Engineer: A loop lysine, met by both backbone and side chains of our 71-residue minibinder, marks the site on the target, a SpoVT-AbrB domain-containing protein.

The target sequence is: MEKRIAKIIVGAAGGTAGNGSKTYKISIPSAWIKEIGIDEKQREVELTFDGENIILSRLTTMTEFAEQKLALGHDVRAIRYYDEQKLCTLINVDFTDKTLKAENYTDHLIKTAFGKNALPTWSDLEAFLEERCIPRSRAGLREYLEAIGVEEYDPVEIIKKTQGRMAEDQQWLEMEVLG

The starting binder is: MLTIKEKKEKIRNAGEDRKSIEEVAEIVLESDSPELRDALEDIIERVKDRPELTMTEKKFMRLAKHEAKKL

Predicted starting complex, target first:
Amino acid sequence: MEKRIAKIIVGAAGGTAGNGSKTYKISIPSAWIKEIGIDEKQREVELTFDGENIILSRLTTMTEFAEQKLALGHDVRAIRYYDEQKLCTLINVDFTDKTLKAENYTDHLIKTAFGKNALPTWSDLEAFLEERCIPRSRAGLREYLEAIGVEEYDPVEIIKKTQGRMAEDQQWLEMEVLG
Amino acid sequence: MLTIKEKKEKIRNAGEDRKSIEEVAEIVLESDSPELRDALEDIIERVKDRPELTMTEKKFMRLAKHEAKKL
């Protein structure tokens, strides 16, 4: 682990007569950038804010994400969201640290799990999975859960039994534990 | 190719059935125009307080709300 004290460079947004907005920049040691594999041709990075820290990471592929999380011994799963037999969204999920990466396979965005949201959060995943389940407020919910063999309302466990099939469409989910 | 005005008109005139909501969702999701924000918020307001939303309406709200926040 290496540490360095650095300064935030503060500037005015939108020019000298700005609306009071500011920009914030920081120089990153070139040795660190080189080590994580960022270069001048692929300068985009992922910034993650957890309420306390800002983490800068190289953009990973779906495969790299899953491999890195599996190497940590994490519970990693692939969720495949289909419309009939057509894959619409692939989601690689780390259930241990509540991170995920998703990729769309159709341009019909209403059929995808997250639309144009390229950086879905855990909360986005929770909303999507619950959307594919019987509503929590449905009359007869307890009887339904007993009938499918699920002890409590848990979208992941419900989807294992139902594949997320709903009467309104032909979409469904396949979940695979990786590793 | 639809203009911004034509897109706004389609959103404004859309019915509330599933097919109409999907068509509006496609227009909103494919657009990069901030001028559609008012039209998007208007249809969100029309459906958000219904006593029971369909799955398609819930999905539209979730996907459209993300795009409205960016616009």
């Amino acid at each position: 682990m290496e540490k360095r004290i650095a300064k935030i460079i503060v500037g005015a947004a939108g020019g000298t007569a700005g609306n009071g907005s500011k920009t914030y920049k920081i120089s990153i040691p070139s040795a660190w950038i080189k080590e994580i594999g960022i270069d001048e041709k692929q300068r985009e990075v992922e910034l993650t804010f957890d309420g306390e820290n800002i983490i800068l990471s190289r953009l990973t592929t779906m495969t790299e994400f899953a491999e890195q999380k599996l190497a940590l011994g994490h519970d990693v799963r692939a969720i495949r969201y289909y419309d009939e037999q057509k894959l619409c969204t692939l989601i690689n999920v780390d259930f241990t640290d509540k991170t995920l990466k998703a990729e769309n396979y159709t341009d019909h965005l209403i059929k995808t799990a997250f639309g144009k949201n390229a950086l879905p959060t855990w909360s986005d995943l929770e909303a999507f999975l619950e959307e594919r389940c019987i509503p929590r407020s449905r009359a007869g919910l307890r009887e339904y859960l007993e009938a499918i063999g699920v002890e409590e309302y848990d979208p992941v466990e419900i989807i294992k039994k139902t594949q997320g099939r709903m009467a309104e469409d032909q979409q469904w989910l396949e979940m695979e534990v990786l590793g | 190719m639809l203009t911004i005005k034509e897109k706004k008109e389609k959103i404004r005139n859309a019915g509330e059935d599933r097919k109409s909501i999907e068509e509006v969702a496609e227009i909103v999701l494919e657009s990069d125009s901030p001028e559609l924000r008012d039209a998007l918020e208007d249809i969100i307001e029309r459906v958000k307080d219904r006593p029971e939303l369909t799955m398609t309406e819930k999905k539209f709200m979730r996907l459209a709300k993300h795009e409205a926040k960016k616009l």

Analyst: That lysine is target K116, and binder helices 2 and 4 make most of the interface. Every structure and change in binding here comes from computation, not measurement.

Engineer: Is complex formation favoured or disfavoured by the binder mutation M55R?

Analyst: Neither, by prediction. On helix 4, M55 lies against target R132, M166 and E168, and its backbone hydrogen-bonds to E168. Arginine swaps these contacts for a salt bridge to E168, apparently an even trade. The parent sequence, our best so far, keeps methionine.

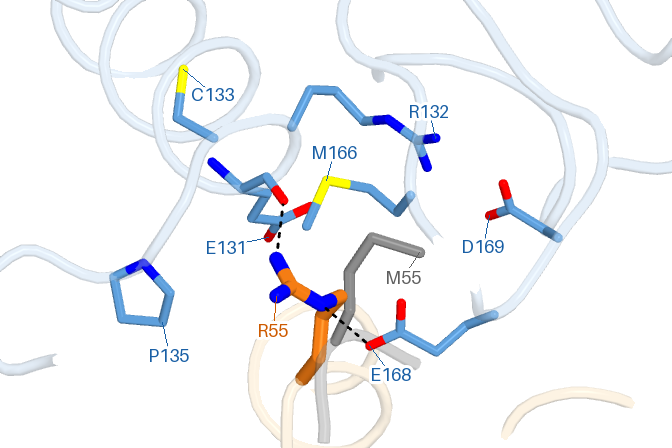
M55R near target R132, M166 and E168, with the old side chain gray, the new one orange and target residues blue. Throughout, dashed lines are the polar contacts of just the one model drawn; the text follows the consensus of the predictions, so the two can differ.

Engineer: Consider L63S. Does it raise, lower or preserve binding?

Analyst: It lowers predicted binding. L63, on helix 4, nestles against target I110, F114 and G115. The serine variant cannot be placed reliably, but a small polar side chain probably leaves that nonpolar patch uncovered.

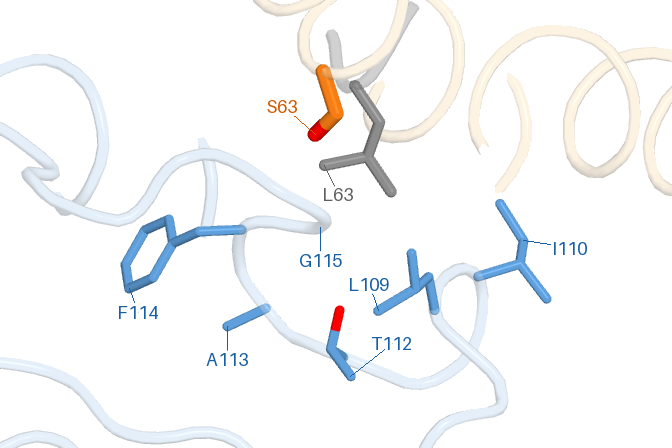
L63S laid onto the parent's pose, beside target I110, F114 and G115.

Engineer: Is binding preserved, improved or reduced following H66N?

Analyst: Preserved, in the prediction. Histidine and asparagine both rest against target N117 from helix 4. Contacts appear elsewhere with target I110 and E131, but bring no evident benefit, so H66 stays.

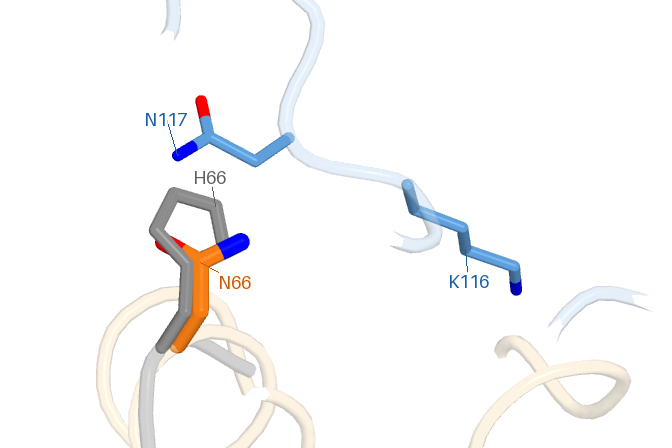
H66N beside target K116 and N117.

Engineer: Does K59D make the binder stickier?

Analyst: No, it is expected to be less sticky. From helix 4, K59 hydrogen-bonds to target Y81 and the backbone of I110 and T112. The variant's pose is uncertain, but aspartate is likely too short, and it cannot donate hydrogen bonds to backbone carbonyls.

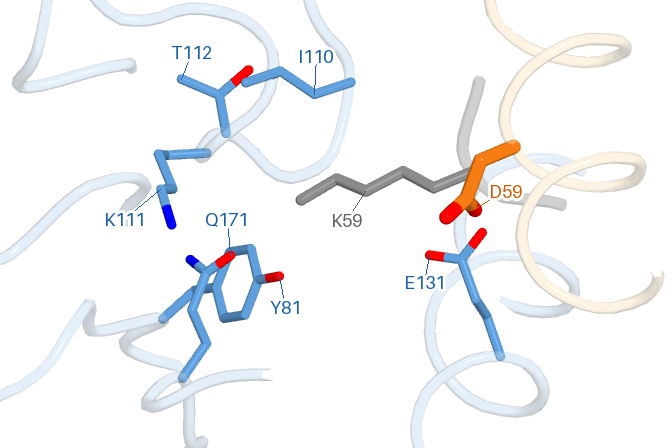
K59D laid onto the parent's pose, near target Y81, I110 and T112.

Engineer: Would R62K tighten or loosen the grip?

Analyst: Loosen it, as modelled. R62, on helix 4, forms a salt bridge with target E131, leans on F128 and hydrogen-bonds to the A113 backbone. Lysine keeps the charge but yields no dependable pose, suggesting that arginine's flat, hydrogen-bonding tip matters too.

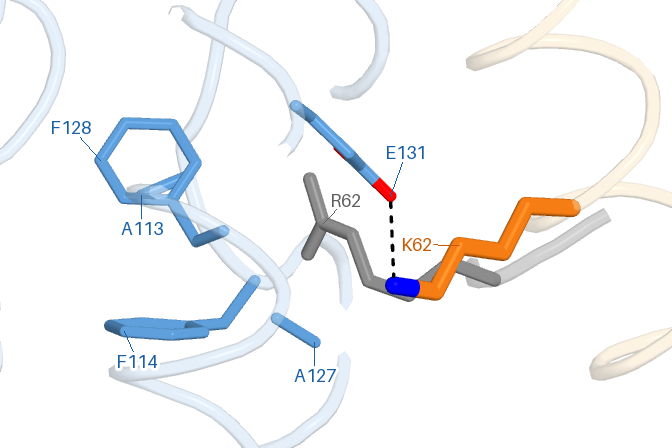
R62K among target A113, F128 and E131.

Engineer: In deciding what to keep, should we expect the R62I variant to bind worse than the parent sequence?

Analyst: Yes, it is predicted to bind worse, and its placement is unresolved. Isoleucine offers nonpolar surface but can supply neither the salt bridge nor the side-chain hydrogen bond, which may explain the loss. The starting binder remains the parent sequence.

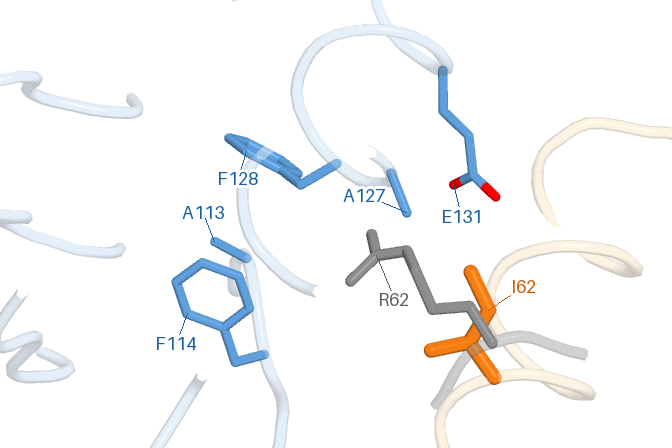
R62I among target A113, F128 and E131.

Engineer: Does L63F favour or disfavour complex formation?

Analyst: It favours it, by prediction. Phenylalanine keeps leucine's contacts with target I110, F114 and G115 and also reaches A113. Elsewhere, binder K58 meets target E131, while binder E30 loses its backbone hydrogen bond to K116. The broad ring probably covers the patch more fully. L63F joins the parent sequence.

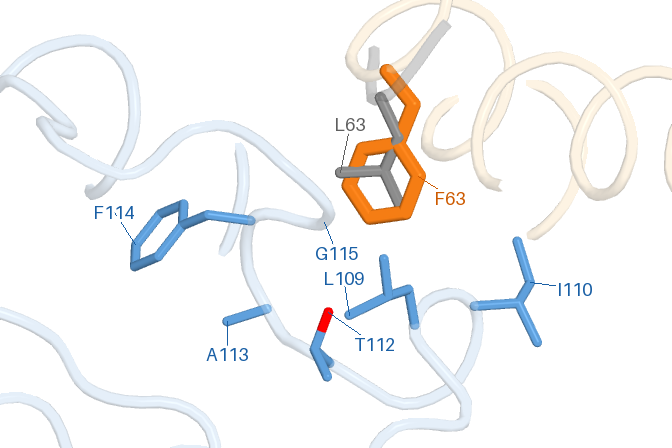
L63F against target I110, A113, F114 and G115.

Engineer: Consider K59R. Is binding raised, lowered or preserved?

Analyst: Predicted binding is preserved. Arginine retains hydrogen bonds to target Y81 and I110, loses the one to T112 and adds a salt bridge with E131. It also approaches the positive target R132, and binder M55 loses contact with R132 and M166. Gains and costs seem to cancel, so K59 stays.

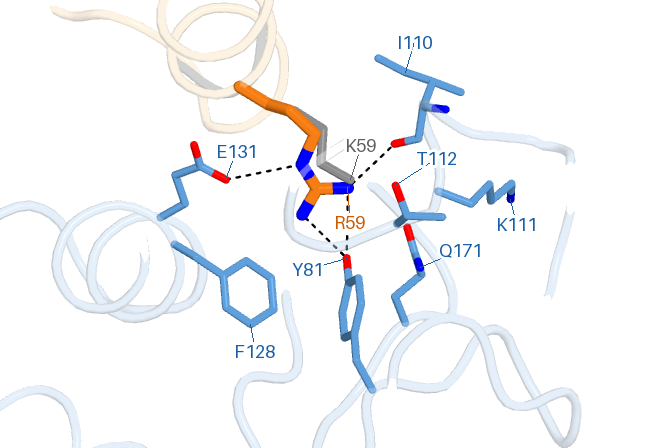
K59R near target Y81, I110 and E131.

Engineer: Following L29I, is binding preserved, improved or reduced?

Analyst: Preserved, as computed. On helix 2, L29 touches target L109, I110 and K116. Isoleucine lets go of I110 but gains a backbone hydrogen bond to K116, plausibly a balanced exchange. The parent sequence is unchanged.

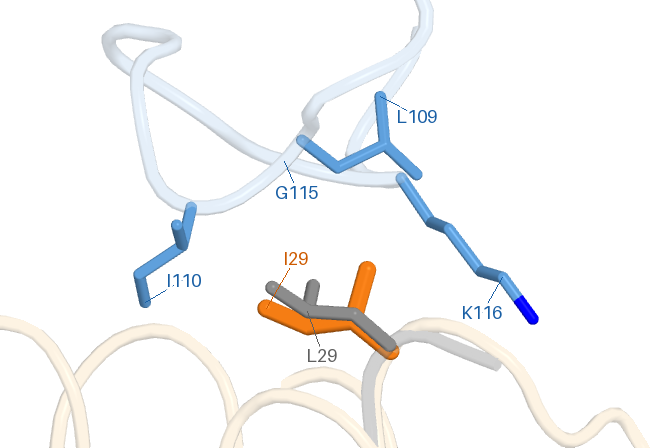
L29I beside target L109, I110 and K116.

Engineer: Does K70R make the binder stickier?

Analyst: Yes, it is predicted to be stickier. Near the end of helix 4, either side chain puts a positive charge close to target K116, so the contacts do not explain the gain. K70R is carried forward.

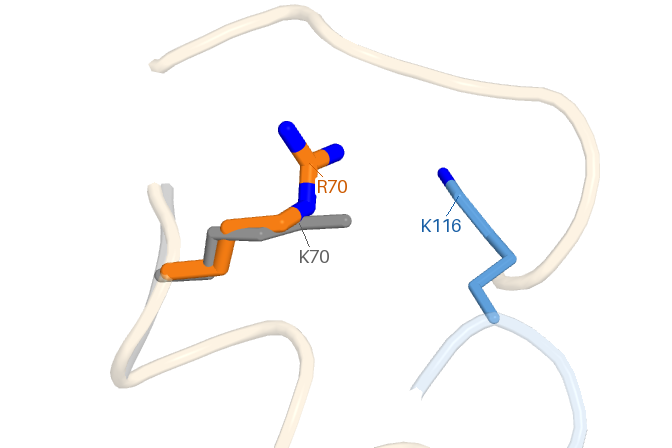
K70R near target K116.

Engineer: Would K58Y tighten or loosen the grip?

Analyst: It greatly loosens the predicted grip. K58, on helix 4, lies against target E131, and the tyrosine variant has no trustworthy pose. A bulky neutral ring may suit this acidic neighbour less than a flexible positive chain does. K58 stays.

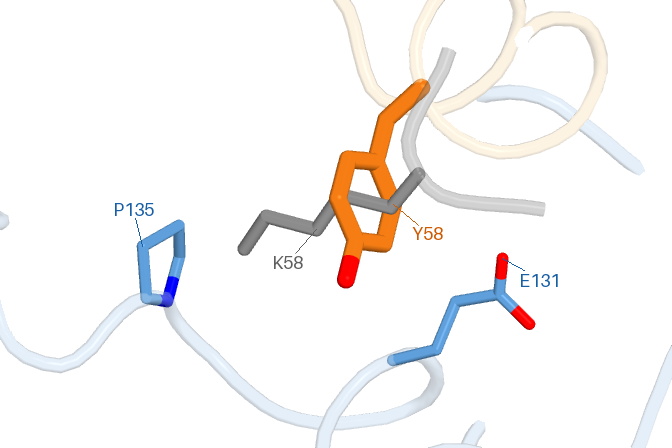
K58Y near target E131 and P135.

Engineer: Should the E52S variant bind worse than the parent sequence?

Analyst: No, it is expected to bind about the same. Neither side chain at this binder loop position makes lasting contact with the target, which probably explains the indifference. E52 stays.

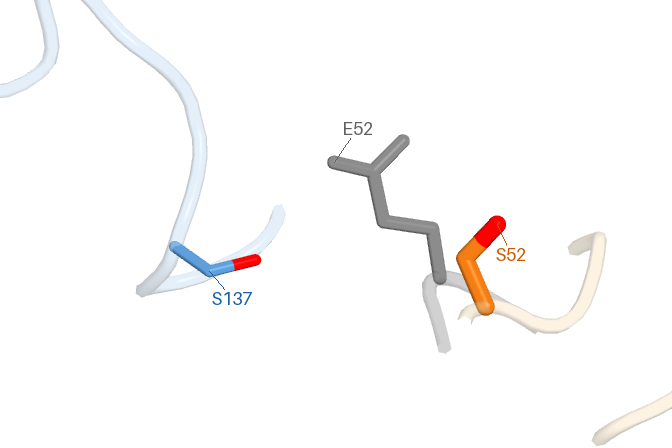
E52S with target S137.

Engineer: Is complex formation favoured or disfavoured by S31T?

Analyst: Favoured, in the model. This loop residue hydrogen-bonds through its backbone to target K116 either way. Binder D32 loses its salt bridge to K116, and binder R62 its packing against E131, so the contacts leave the improvement unexplained. S31T enters the parent sequence.

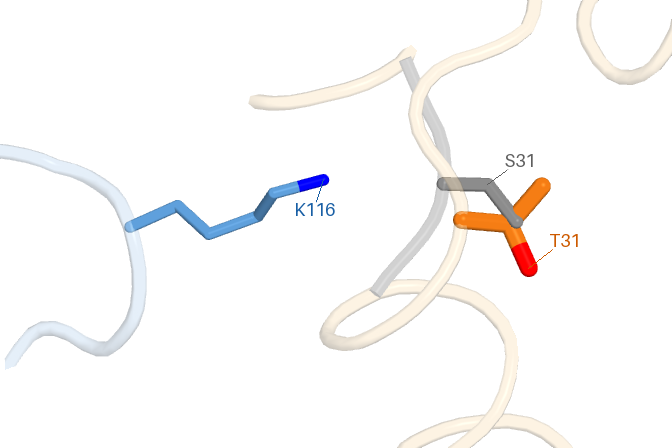
S31T beside target K116.

Engineer: Consider L29M. Does it raise, lower or preserve binding?

Analyst: It raises predicted binding greatly. Methionine touches target L109, I110, G115 and K116, just as leucine does in the parent sequence. However, binder E26 gains a hydrogen bond to target H108 and contact with I110, and the backbone of binder T56 bonds to E168. The longer, unbranched chain may let the helices settle better than leucine or isoleucine does. L29M is kept.

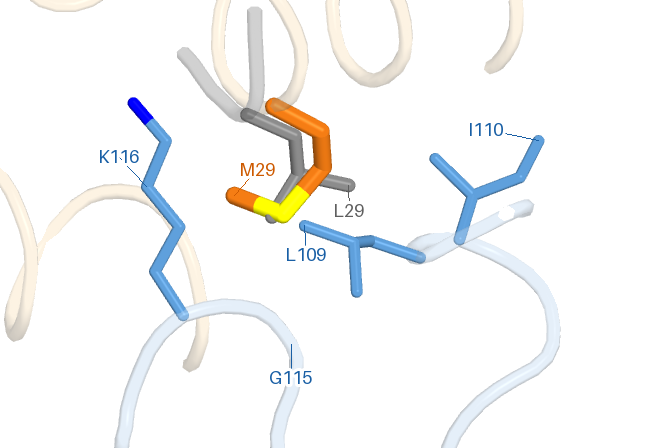
L29M against target L109, I110, G115 and K116.

Engineer: Is binding preserved, improved or reduced following F63I?

Analyst: Sharply reduced, by prediction. Phenylalanine spans target I110, A113, F114 and G115, whereas isoleucine reaches only G115. Neighbouring contacts shift too: binder K59 regains target Y81 but loses its backbone bond to E131. Isoleucine branches close to the backbone and probably cannot cover the patch, so F63 stays.

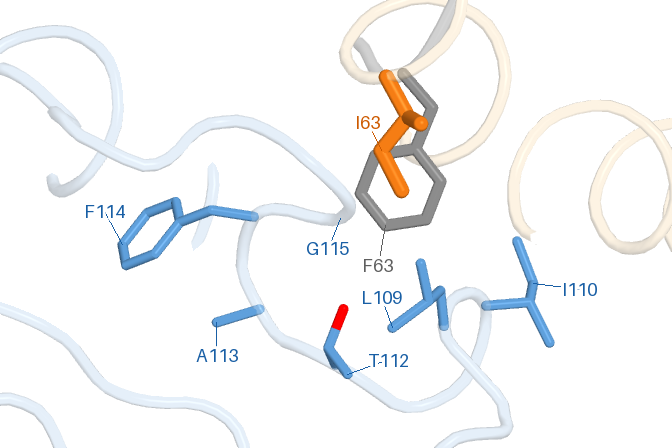
F63I near target I110, A113, F114 and G115.

Engineer: Which variant ranks best overall?

Analyst: L29M+S31T+L63F+K70R, which is predicted to bind far better than the starting binder, with a confidently modelled interface.

Its sequence is: MLTIKEKKEKIRNAGEDRKSIEEVAEIVMETDSPELRDALEDIIERVKDRPELTMTEKKFMRFAKHEAKRL

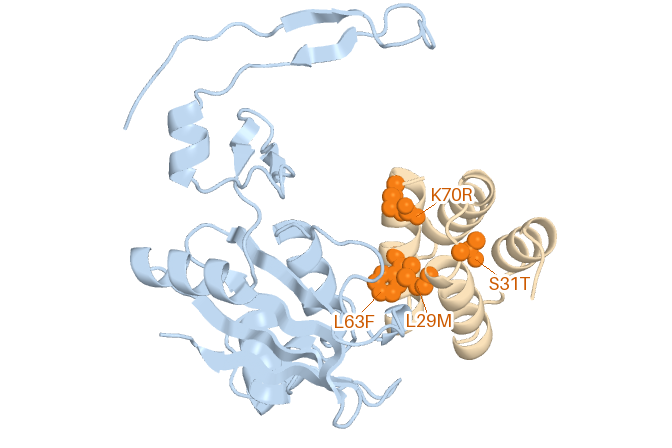
The final complex, with the target pale blue, the binder pale orange and the side chains of M29, T31, F63 and R70 as orange spheres.

Engineer: What does this target want from a binder?

Analyst: The predictions favour well-shaped nonpolar side chains over the target stretch from L109 to K116: phenylalanine at binder position 63 and methionine at 29. Around target E131 they favour long, positive side chains, with lysine at 58, lysine or arginine at 59, and arginine at 62. They also prefer binder T31 and R70, for unclear reasons, while positions 52, 55 and 66 tolerate the mutations tried.

They argue against serine or isoleucine at 63, an acid at 59, tyrosine at 58, and replacing R62 even with lysine. Matching charge or hydrophobicity alone appears insufficient, because reach, branching and hydrogen-bond geometry also seem to count.